# Changing a minibinder against peptide deformylase, side chain by side chain

The target was bacterial peptide deformylase, the enzyme that removes the formyl group from the first methionine of newly made proteins. Its site combined a pocket lined by loops and a helix, neighbouring hydrophobic patches, and acidic stretches at the edges.

Target sequence: MSLLEIKKAGAPVLKEICAPVERVDARLRKLLDDMAETMYEANGIGIAAPQVGEALRMVVIDIGDGIIELVNPKITFREGSETDSEGCLSVPGIFGEVERAAKVKVEFLDRRGKRKHITAKGLLARCIQHELDHLEGVLFIDVAQSLRKEEEQKS

Starting binder, 68 residues: MSLEERAKKAYEGLIQMEKDGDDLLRKANELSVEFIKALRRIKDAEAKAIAKKYFKELESKGLFLLKM

Computed backbone of the complex, before any changes:
Amino acid sequence: MSLLEIKKAGAPVLKEICAPVERVDARLRKLLDDMAETMYEANGIGIAAPQVGEALRMVVIDIGDGIIELVNPKITFREGSETDSEGCLSVPGIFGEVERAAKVKVEFLDRRGKRKHITAKGLLARCIQHELDHLEGVLFIDVAQSLRKEEEQKS
Amino acid sequence: MSLEERAKKAYEGLIQMEKDGDDLLRKANELSVEFIKALRRIKDAEAKAIAKKYFKELESKGLFLLKM
């Protein structure tokens, strides 16, 4: 397990269209483990592979109900609309109001390469849509309706 | 007090209000993180159910300020 560097806005990898994973092997399972450790250490609720420098379609989420690992995720259904606050580990010091679907269905592979699906609402639906945007080279600041910036603290 | 002194005091007050607003954003994020970290660690079923009720209220009110 190791902490990975979180790439910040301006890094080219964050603008890439990420490649699908052909096989979830031991190397990629280790990457999922390292992504999760990086997310937890940074106090995030989600992280996508491009944020740690890997242009692969892999995402890790934990909003409080246990880790969810999404490989090659695809939203197959969207319903409704909600606007709420988002931040991003790759855009420190900024929060924004972002419109997302209120409900999504997502299909994906787990770490063993098995097909799974979930239906999500609320914060989980928001987090899924936020992370999947990273796989398309889209940051939340690209789609936010408004942004708020923290003042820098200096000691 | 002179008009210049009144203007300076008003200017300083406006600067402080901006700083207080930034502090509230940071504090909201810190509390949101603290709540999620606690939720992740709760194993007792009754305690978890109570925390999930709080989660749903916070979610419905749009009070979470989290990095995703």
């Amino acid at each position: 397990m190791s902490l990975l560097e979180i790439k910040k806005a301006g890094a080219p990898v964050l603008k890439e269209i990420c490649a699908p994973v052909e096989r979830v092997d031991a190397r990629l399972r280790k990457l999922l483990d390292d992504m999760a450790e990086t997310m937890y250490e940074a106090n995030g609720i989600g992280i996508a592979a491009p944020q740690v420098g890997e242009a692969l379609r892999m995402v890790v989420i934990d909003i409080g109900d246990g880790i969810i690992e999404l490989v090659n995720p695809k939203i197959t259904f969207r319903e409704g609309s909600e606007t709420d606050s988002e931040g991003c580990l790759s855009v420190p010091g900024i929060f924004g109001e972002v419109e997302r679907a209120a409900k999504v269905k997502v299909e994906f592979l787990d770490r063993r390469g098995k097909r799974k699906h979930i239906t999500a609402k609320g914060l989980l639906a928001r987090c899924i849509q936020h992370e999947l945007d990273h796989l398309e080279g889209v940051l939340f600041i690209d789609v936010a309706q408004s942004l708020r910036k923290e003042e820098e603290q200096k000691s | 007090m002179s008009l210049e002194e009144r203007a300076k005091k008003a200017y300083e007050g406006l600067i402080q209000m901006e700083k207080d607003g930034d502090d509230l954003l940071r504090k909201a994020n810190e509390l949101s993180v603290e709540f999620i970290k606690a939720l992740r660690r709760i194993k007792d079923a009754e305690a978890k159910a109570i925390a999930k009720k709080y989660f749903k209220e916070l979610e419905s009110k749009g009070l979470f300020l989290l990095k995703m």

All structures and binding effects here were predicted by a model, and experiments might show something different.

The binder had three helices and a tail. Tail residues Leu66, Lys67 and Met68 made backbone hydrogen bonds with target Ile45 and Gly87, placing Met68 in the pocket beside target Cys127 and His130. On one flank, binder Arg40 met target Asp62. On the other, binder Leu25 lay against target Phe95, Arg148 and Glu150. Each variant was made from the current lead, initially this starting design, and compared with it.

## Leu25→Met/Val33→Pro

This variant came out far behind in the prediction. Binder Leu25 had rested on the target's Phe95 patch and Val33 on target Asn43, but the variant could not be placed reliably. Proline lacks the backbone NH that a helix needs, so disruption of helix 2 was the likelier cause.

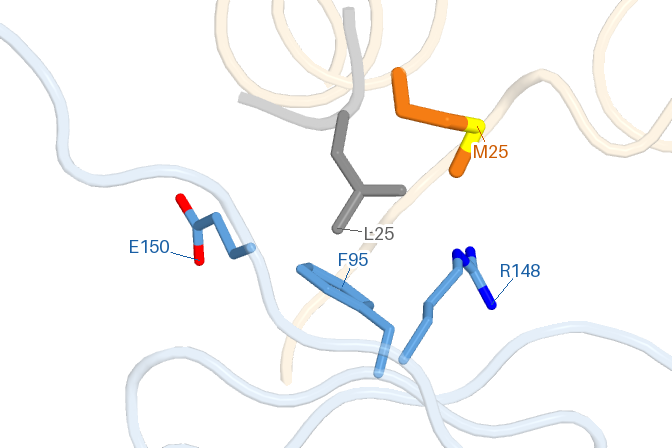
Leu25→Met near target Phe95, Arg148 and Glu150, with the old side chain gray, the new one orange and target residues blue. These views use one predicted model apiece and draw its polar contacts as dashes; the text follows the consensus of the predictions, so the two can differ.

## Lys37→Arg/Arg40→Tyr

Computed binding went down sharply, and no dependable pose emerged. Binder Lys37 had only grazed target Asn43, whereas Arg40 had formed a salt bridge with target Asp62 and hydrogen bonds to the backbone of Gly44 and Asp62. Tyrosine has neither the charge nor the array of donors, which probably mattered most.

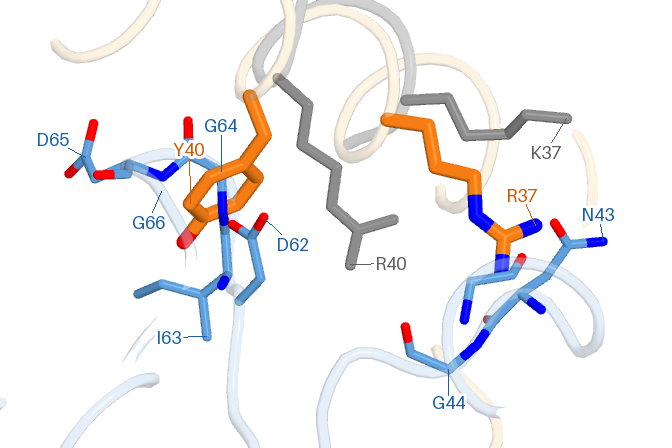
Lys37→Arg/Arg40→Tyr laid onto the earlier pose, near target Tyr40, Asn43, Gly44 and Asp62.

## Arg40→Ile/Met68→Leu

The prediction put this pair far behind, with the binder's position uncertain. Isoleucine could not supply Arg40's polar bonds, and branched leucine may have suited the pocket less well than flexible methionine. Either change could have been responsible.

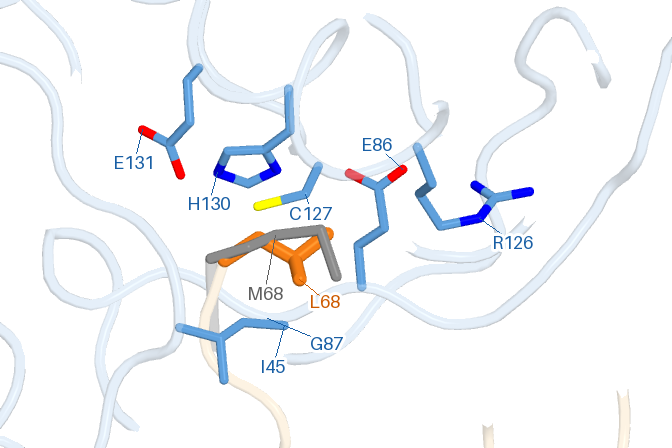
Met68→Leu among target Ile45, Glu86, Cys127 and His130.

## Leu39→Ile/Leu66→Arg

Here too, computed binding went down steeply. Binder Leu39 had touched target Gly64, and Leu66 had covered target Ile45. A charge beside that hydrophobic side chain may have been costly, although there was no trustworthy complex in which to check.

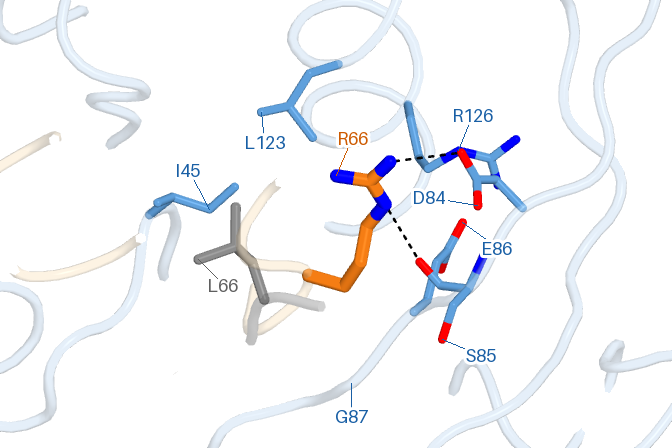
Leu66→Arg near target Ile45, Gly87, Leu123 and Arg126.

## Leu66→Val/Lys67→Ile

The variant came out behind in the prediction. Both positions kept their backbone hydrogen bonds and packing partners, and binder Val66 also reached target Leu123. The contacts therefore did not explain the decline.

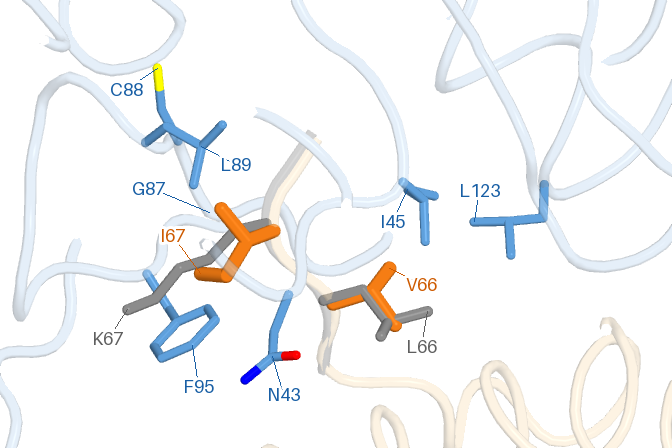
Leu66→Val/Lys67→Ile beside target Ile45, Gly87, Leu89, Phe95 and Leu123.

## Leu25→Met/Lys48→Met

Computed binding stayed about level, so the current lead stood. Binder Met25 covered the same target residues as leucine. Met48 gave up the hydrogen bond to the backbone of target Gly64, and binder Lys52 lost its salt bridge to target Asp65, suggesting that these lysine contacts contributed little.

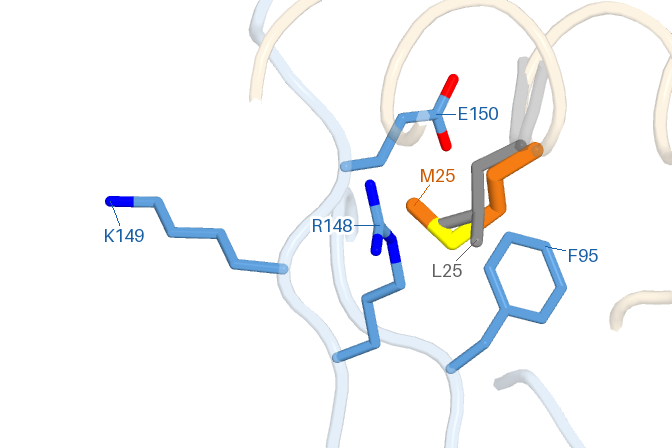
Leu25→Met against target Phe95, Arg148 and Glu150.

## Leu66→Asn/Met68→Trp

With these changes, computed binding went down. Binder Asn66 kept leucine's contacts. Trp68 additionally reached target Gly46 and Glu131, and its backbone bonded to target Gln51 and Leu89 while losing the bond to His130. Wider contact did not mean a better fit: the ring may have crowded the pocket, or polar asparagine may have suited target Ile45 poorly.

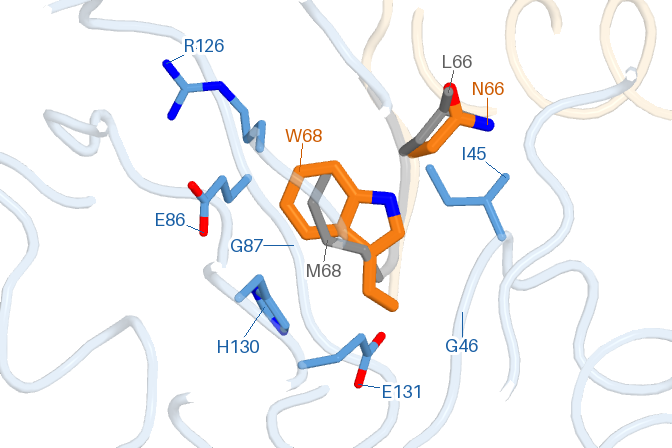
Leu66→Asn/Met68→Trp among target Ile45, Gly46, Gly87, His130 and Glu131.

## Ile36→Asn/Glu59→Ala

This pair fell far behind in the prediction and had no reliable placement. Binder Ile36 had lain against target Ile45 and Ile63, while Glu59 had hydrogen-bonded to the backbone of target Leu123. Making a hydrophobic position polar and removing that bond were both plausible causes.

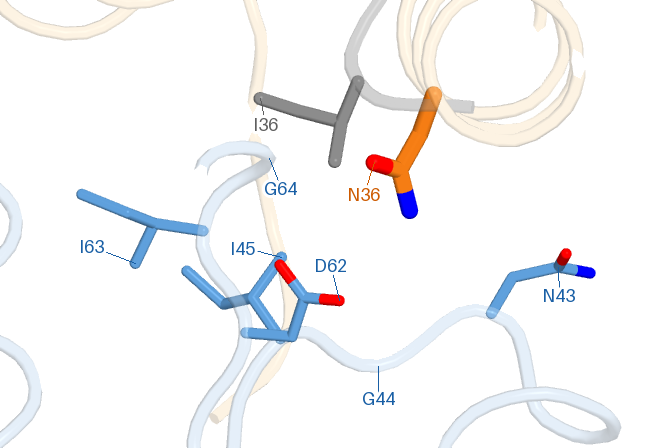
Ile36→Asn near target Asn43, Ile45 and Ile63.

## Arg40→Leu/Glu59→Trp

Computed binding went down by a wide margin, leaving the pose unresolved. Both original side chains had hydrogen-bonded to the target backbone. Leucine cannot donate as arginine does, nor can tryptophan accept as glutamate does, so both attachments were probably compromised.

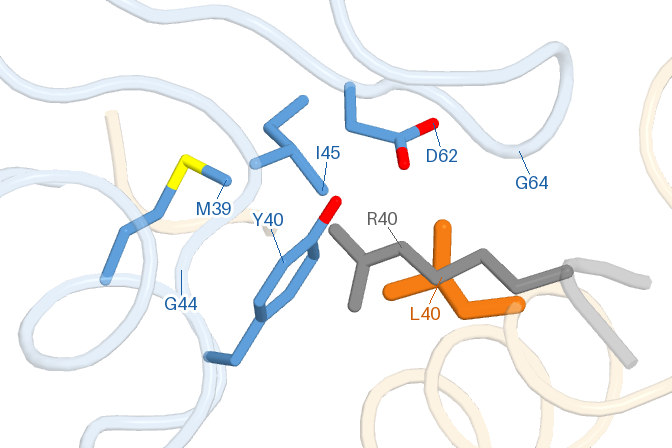
Arg40→Leu near target Tyr40, Gly44, Asp62 and Gly64.

## Leu25→Met/Leu65→Phe

The prediction was essentially unchanged, and neither change was kept. Binder Met25 again matched leucine's contacts, while Phe65 stayed on target Phe95 and extended to Ser85. Binder Asp22 also no longer sat close to the like charge of target Glu151, but together these shifts brought no clear benefit.

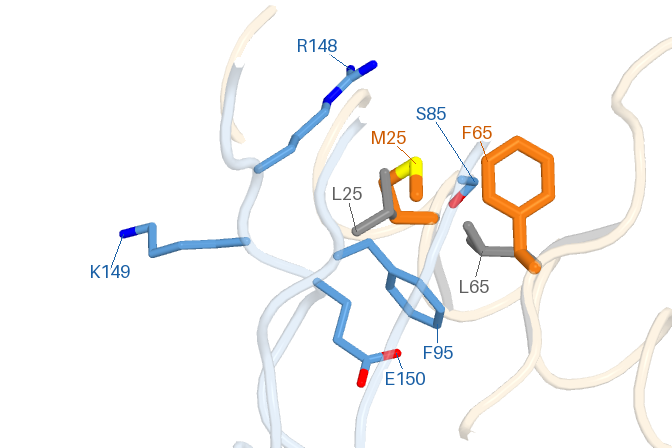
Leu25→Met/Leu65→Phe beside target Ser85, Phe95 and Arg148.

## Leu39→Phe/Leu66→Trp

These changes came out far behind in the prediction. Binder Phe39 still touched target Gly64, and Trp66 kept its contacts while adding target Leu123. Elsewhere, however, binder Ile36, Arg40 and Glu59 lost their packing against target Ile45, Gly64 and Gly122, respectively. The added bulk may have propped the helices away from the surface.

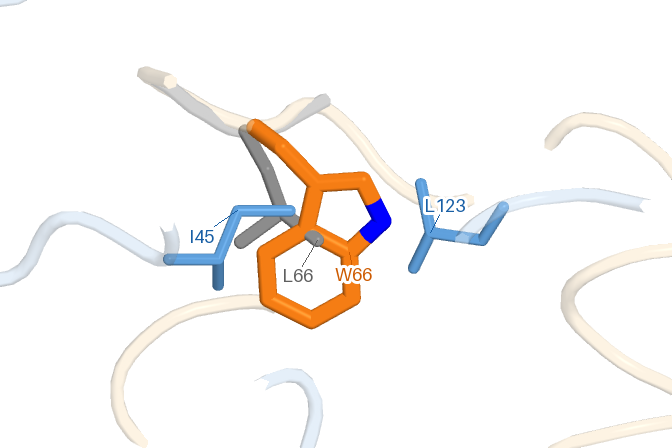
Leu66→Trp beside target Ile45 and Leu123.

## Arg40→Leu/Glu59→Gln

Computed binding went down heavily, with no convincing bound arrangement. Glutamine retains glutamate's size and can still accept a hydrogen bond, so suspicion fell mainly on the loss of binder Arg40's bonds around target Asp62, though that change was not isolated.

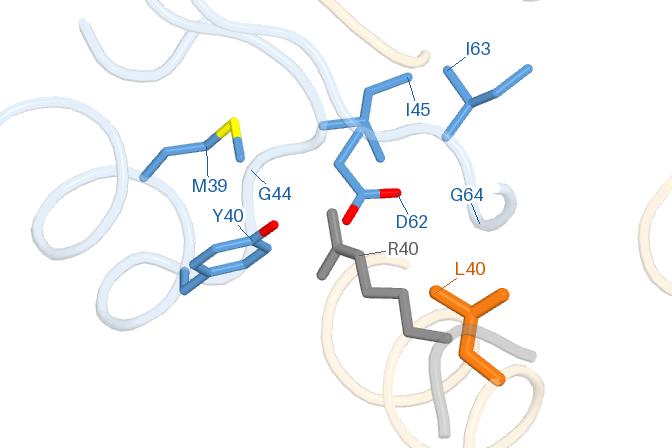
Arg40→Leu laid onto the earlier pose, near target Tyr40, Gly44 and Asp62.

## Leu25→Met/Glu59→Lys

The variant finished behind in the prediction. Binder Lys59 gained salt bridges with target Glu82 and Asp84 but lost the hydrogen bond to the backbone of target Leu123, and binder Phe64 slipped off that leucine. Met25 kept its contacts and had been tolerated before, so the trade at position 59 was the likely cost.

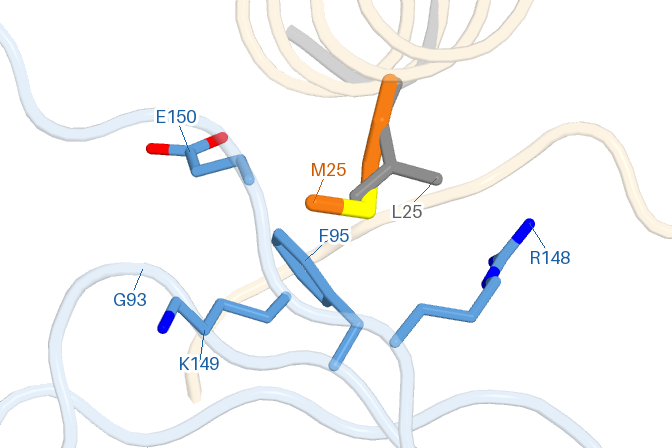
Leu25→Met near target Gly93, Phe95, Arg148 and Glu150.

## Asp22→Ser/Leu39→Tyr

Computed binding went up, and this variant became the current lead. Binder Asp22 had placed a negative charge near target Glu151, whereas neutral Ser22 hydrogen-bonded to that residue's backbone. Binder Tyr39 kept the contact with target Gly64 and added packing and a hydrogen bond with Asp65. Relief of repulsion, the new bonds, or both could have helped, even though binder Ile36 lost touch with target Ile63.

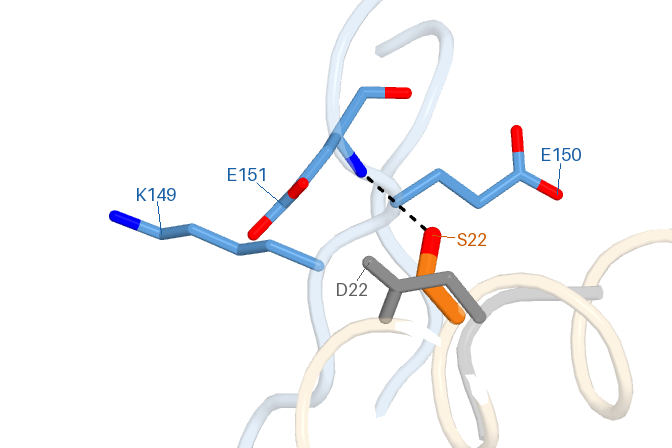
Asp22→Ser beside target Lys149, Glu150 and Glu151.

## Tyr11→His/Leu24→Ser

This variant came out far ahead in the prediction, and both changes joined the current lead. Binder Leu24 had made no lasting target contact, but Ser24 hydrogen-bonded to target Glu151. That glutamate also gained a bond from binder Leu25's backbone and packing from Arg26, and no longer lay near binder Glu18. Binder Ser22 lost its bond to it, and Ile36 left target Ile45.

The binder's loop seemed to have resettled around target Glu151. Position 11 had no consistent target contact before or after, but an indirect contribution remained possible.

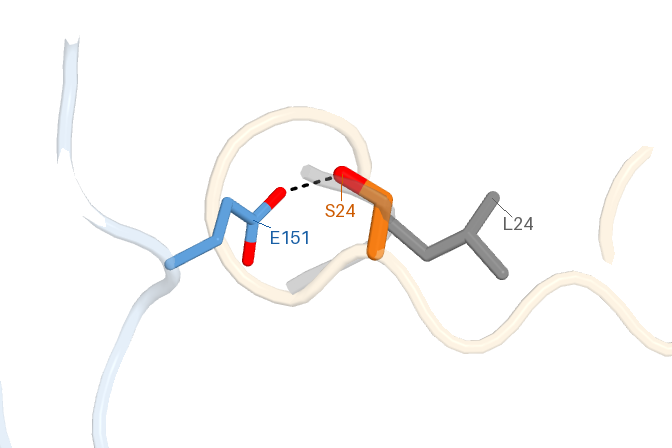
Leu24→Ser beside target Glu151.

## Leu25→Tyr/Arg26→Gln

Computed binding held roughly steady, and the current lead was retained. Binder Tyr25 covered the same patch as leucine but lost the backbone bond to target Glu151. Gln26 merely brushed that residue, giving up arginine's hydrogen bond to it and the salt bridge with target Glu150. New bonds from binder Asp23 to target Arg148 may have compensated.

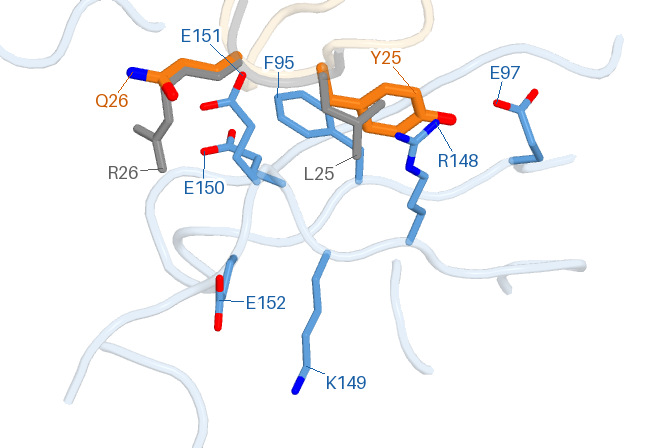
Leu25→Tyr/Arg26→Gln near target Phe95, Arg148, Glu150 and Glu151.

## Leu25→Lys/Lys52→Arg

This pair came out about even in the prediction and was not carried forward. Binder Lys25 still lay against target Phe95 and Arg148, but left Glu150 and brought a like charge near Arg148. Salt bridges from binder Arg52 to target Asp65 and from binder Asp23 to target Arg148 possibly offset that cost.

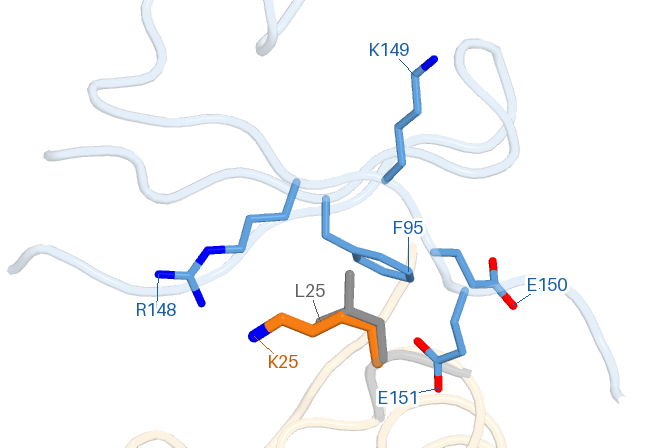
Leu25→Lys beside target Phe95, Arg148 and Glu151.

## Lys48→Arg/Leu65→Asn

There was little movement in computed binding, so the current lead stayed. Binder Arg48 kept its bond to target Gly64 and added a salt bridge with Asp65, while binder Asn65 stayed on target Phe95 and bonded to Ser85. Binder Asp23 and Lys52 also gained salt bridges, although Tyr39 lost its packing on target Asp65. The extra polar contacts may barely have repaid the cost of displacing water.

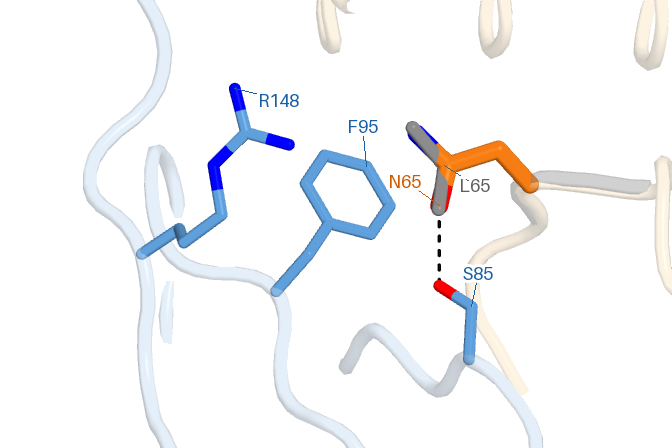
Leu65→Asn near target Ser85, Phe95 and Arg148.

## Arg26→Asn/Arg40→His

The prediction placed this variant behind the current lead. Binder His40 still touched target Tyr40 and hydrogen-bonded to Asp62, but lacked arginine's salt bridge and bonds to the target backbone. Binder Asn26 lost the salt bridge to target Glu150, and binder Ser24 and Leu25 lost their bonds to target Glu151. With both flanks affected, neither change could be blamed alone.

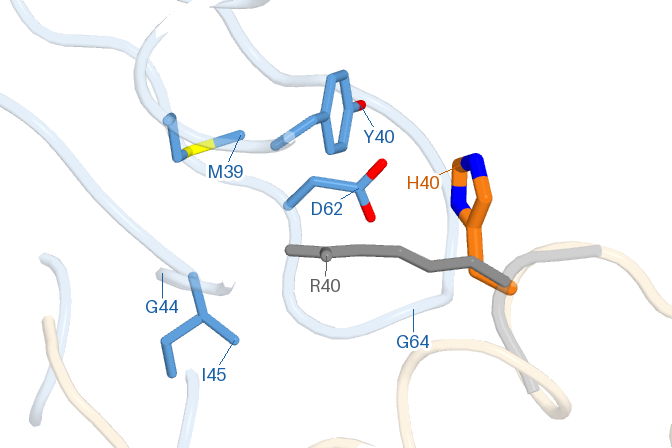
Arg40→His near target Tyr40, Gly44 and Asp62.

## The resulting design and what the target favored

The best design carried Tyr11→His/Asp22→Ser/Leu24→Ser/Leu39→Tyr. It came out far ahead of the start in the prediction, with a confidently modelled interface.

Final sequence: MSLEERAKKAHEGLIQMEKDGSDSLRKANELSVEFIKAYRRIKDAEAKAIAKKYFKELESKGLFLLKM

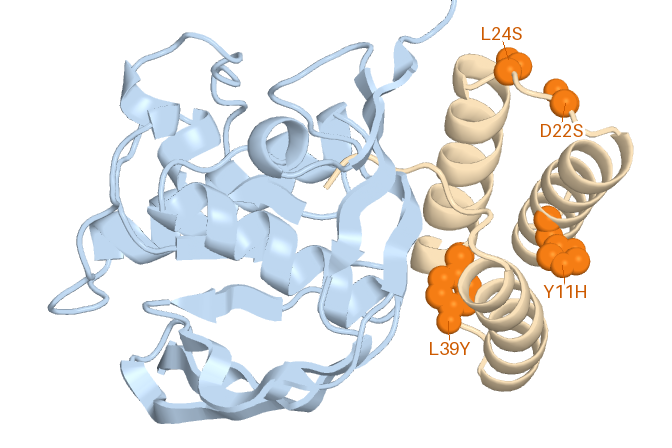
The whole final complex, with the target pale blue, the binder pale orange and side chains that differ from the start as orange spheres.

At the pocket, the predictions favored keeping the binder's Leu66, Lys67 and Met68, with their backbone paired to target Ile45 and Gly87 and methionine reaching inside. Every variant that altered this stretch fell behind, including those with arginine or tryptophan at 66, although each carried a second change.

On the helices, they favored arginine at binder position 40, whose charge and donors matched target Asp62 and the nearby backbone. They also favored glutamate at 59, bonded to the backbone of target Leu123, while binder Phe55 and Phe64 covered that leucine. Tyrosine at 39, reaching target Asp65, was part of a predicted gain.

Both gains involved the binder loop facing target Glu151. The favored arrangement there had small, neutral, polar residues at 22 and 24, and a side chain at 25 able to lie on target Phe95. Binder positions 25, 48, 52 and 65 tolerated changes without clear benefit. The predictions argued against proline within helix 2, an acid at binder position 22, and trading hydrogen bonds from positions 40 and 59 for bulk or for salt bridges elsewhere.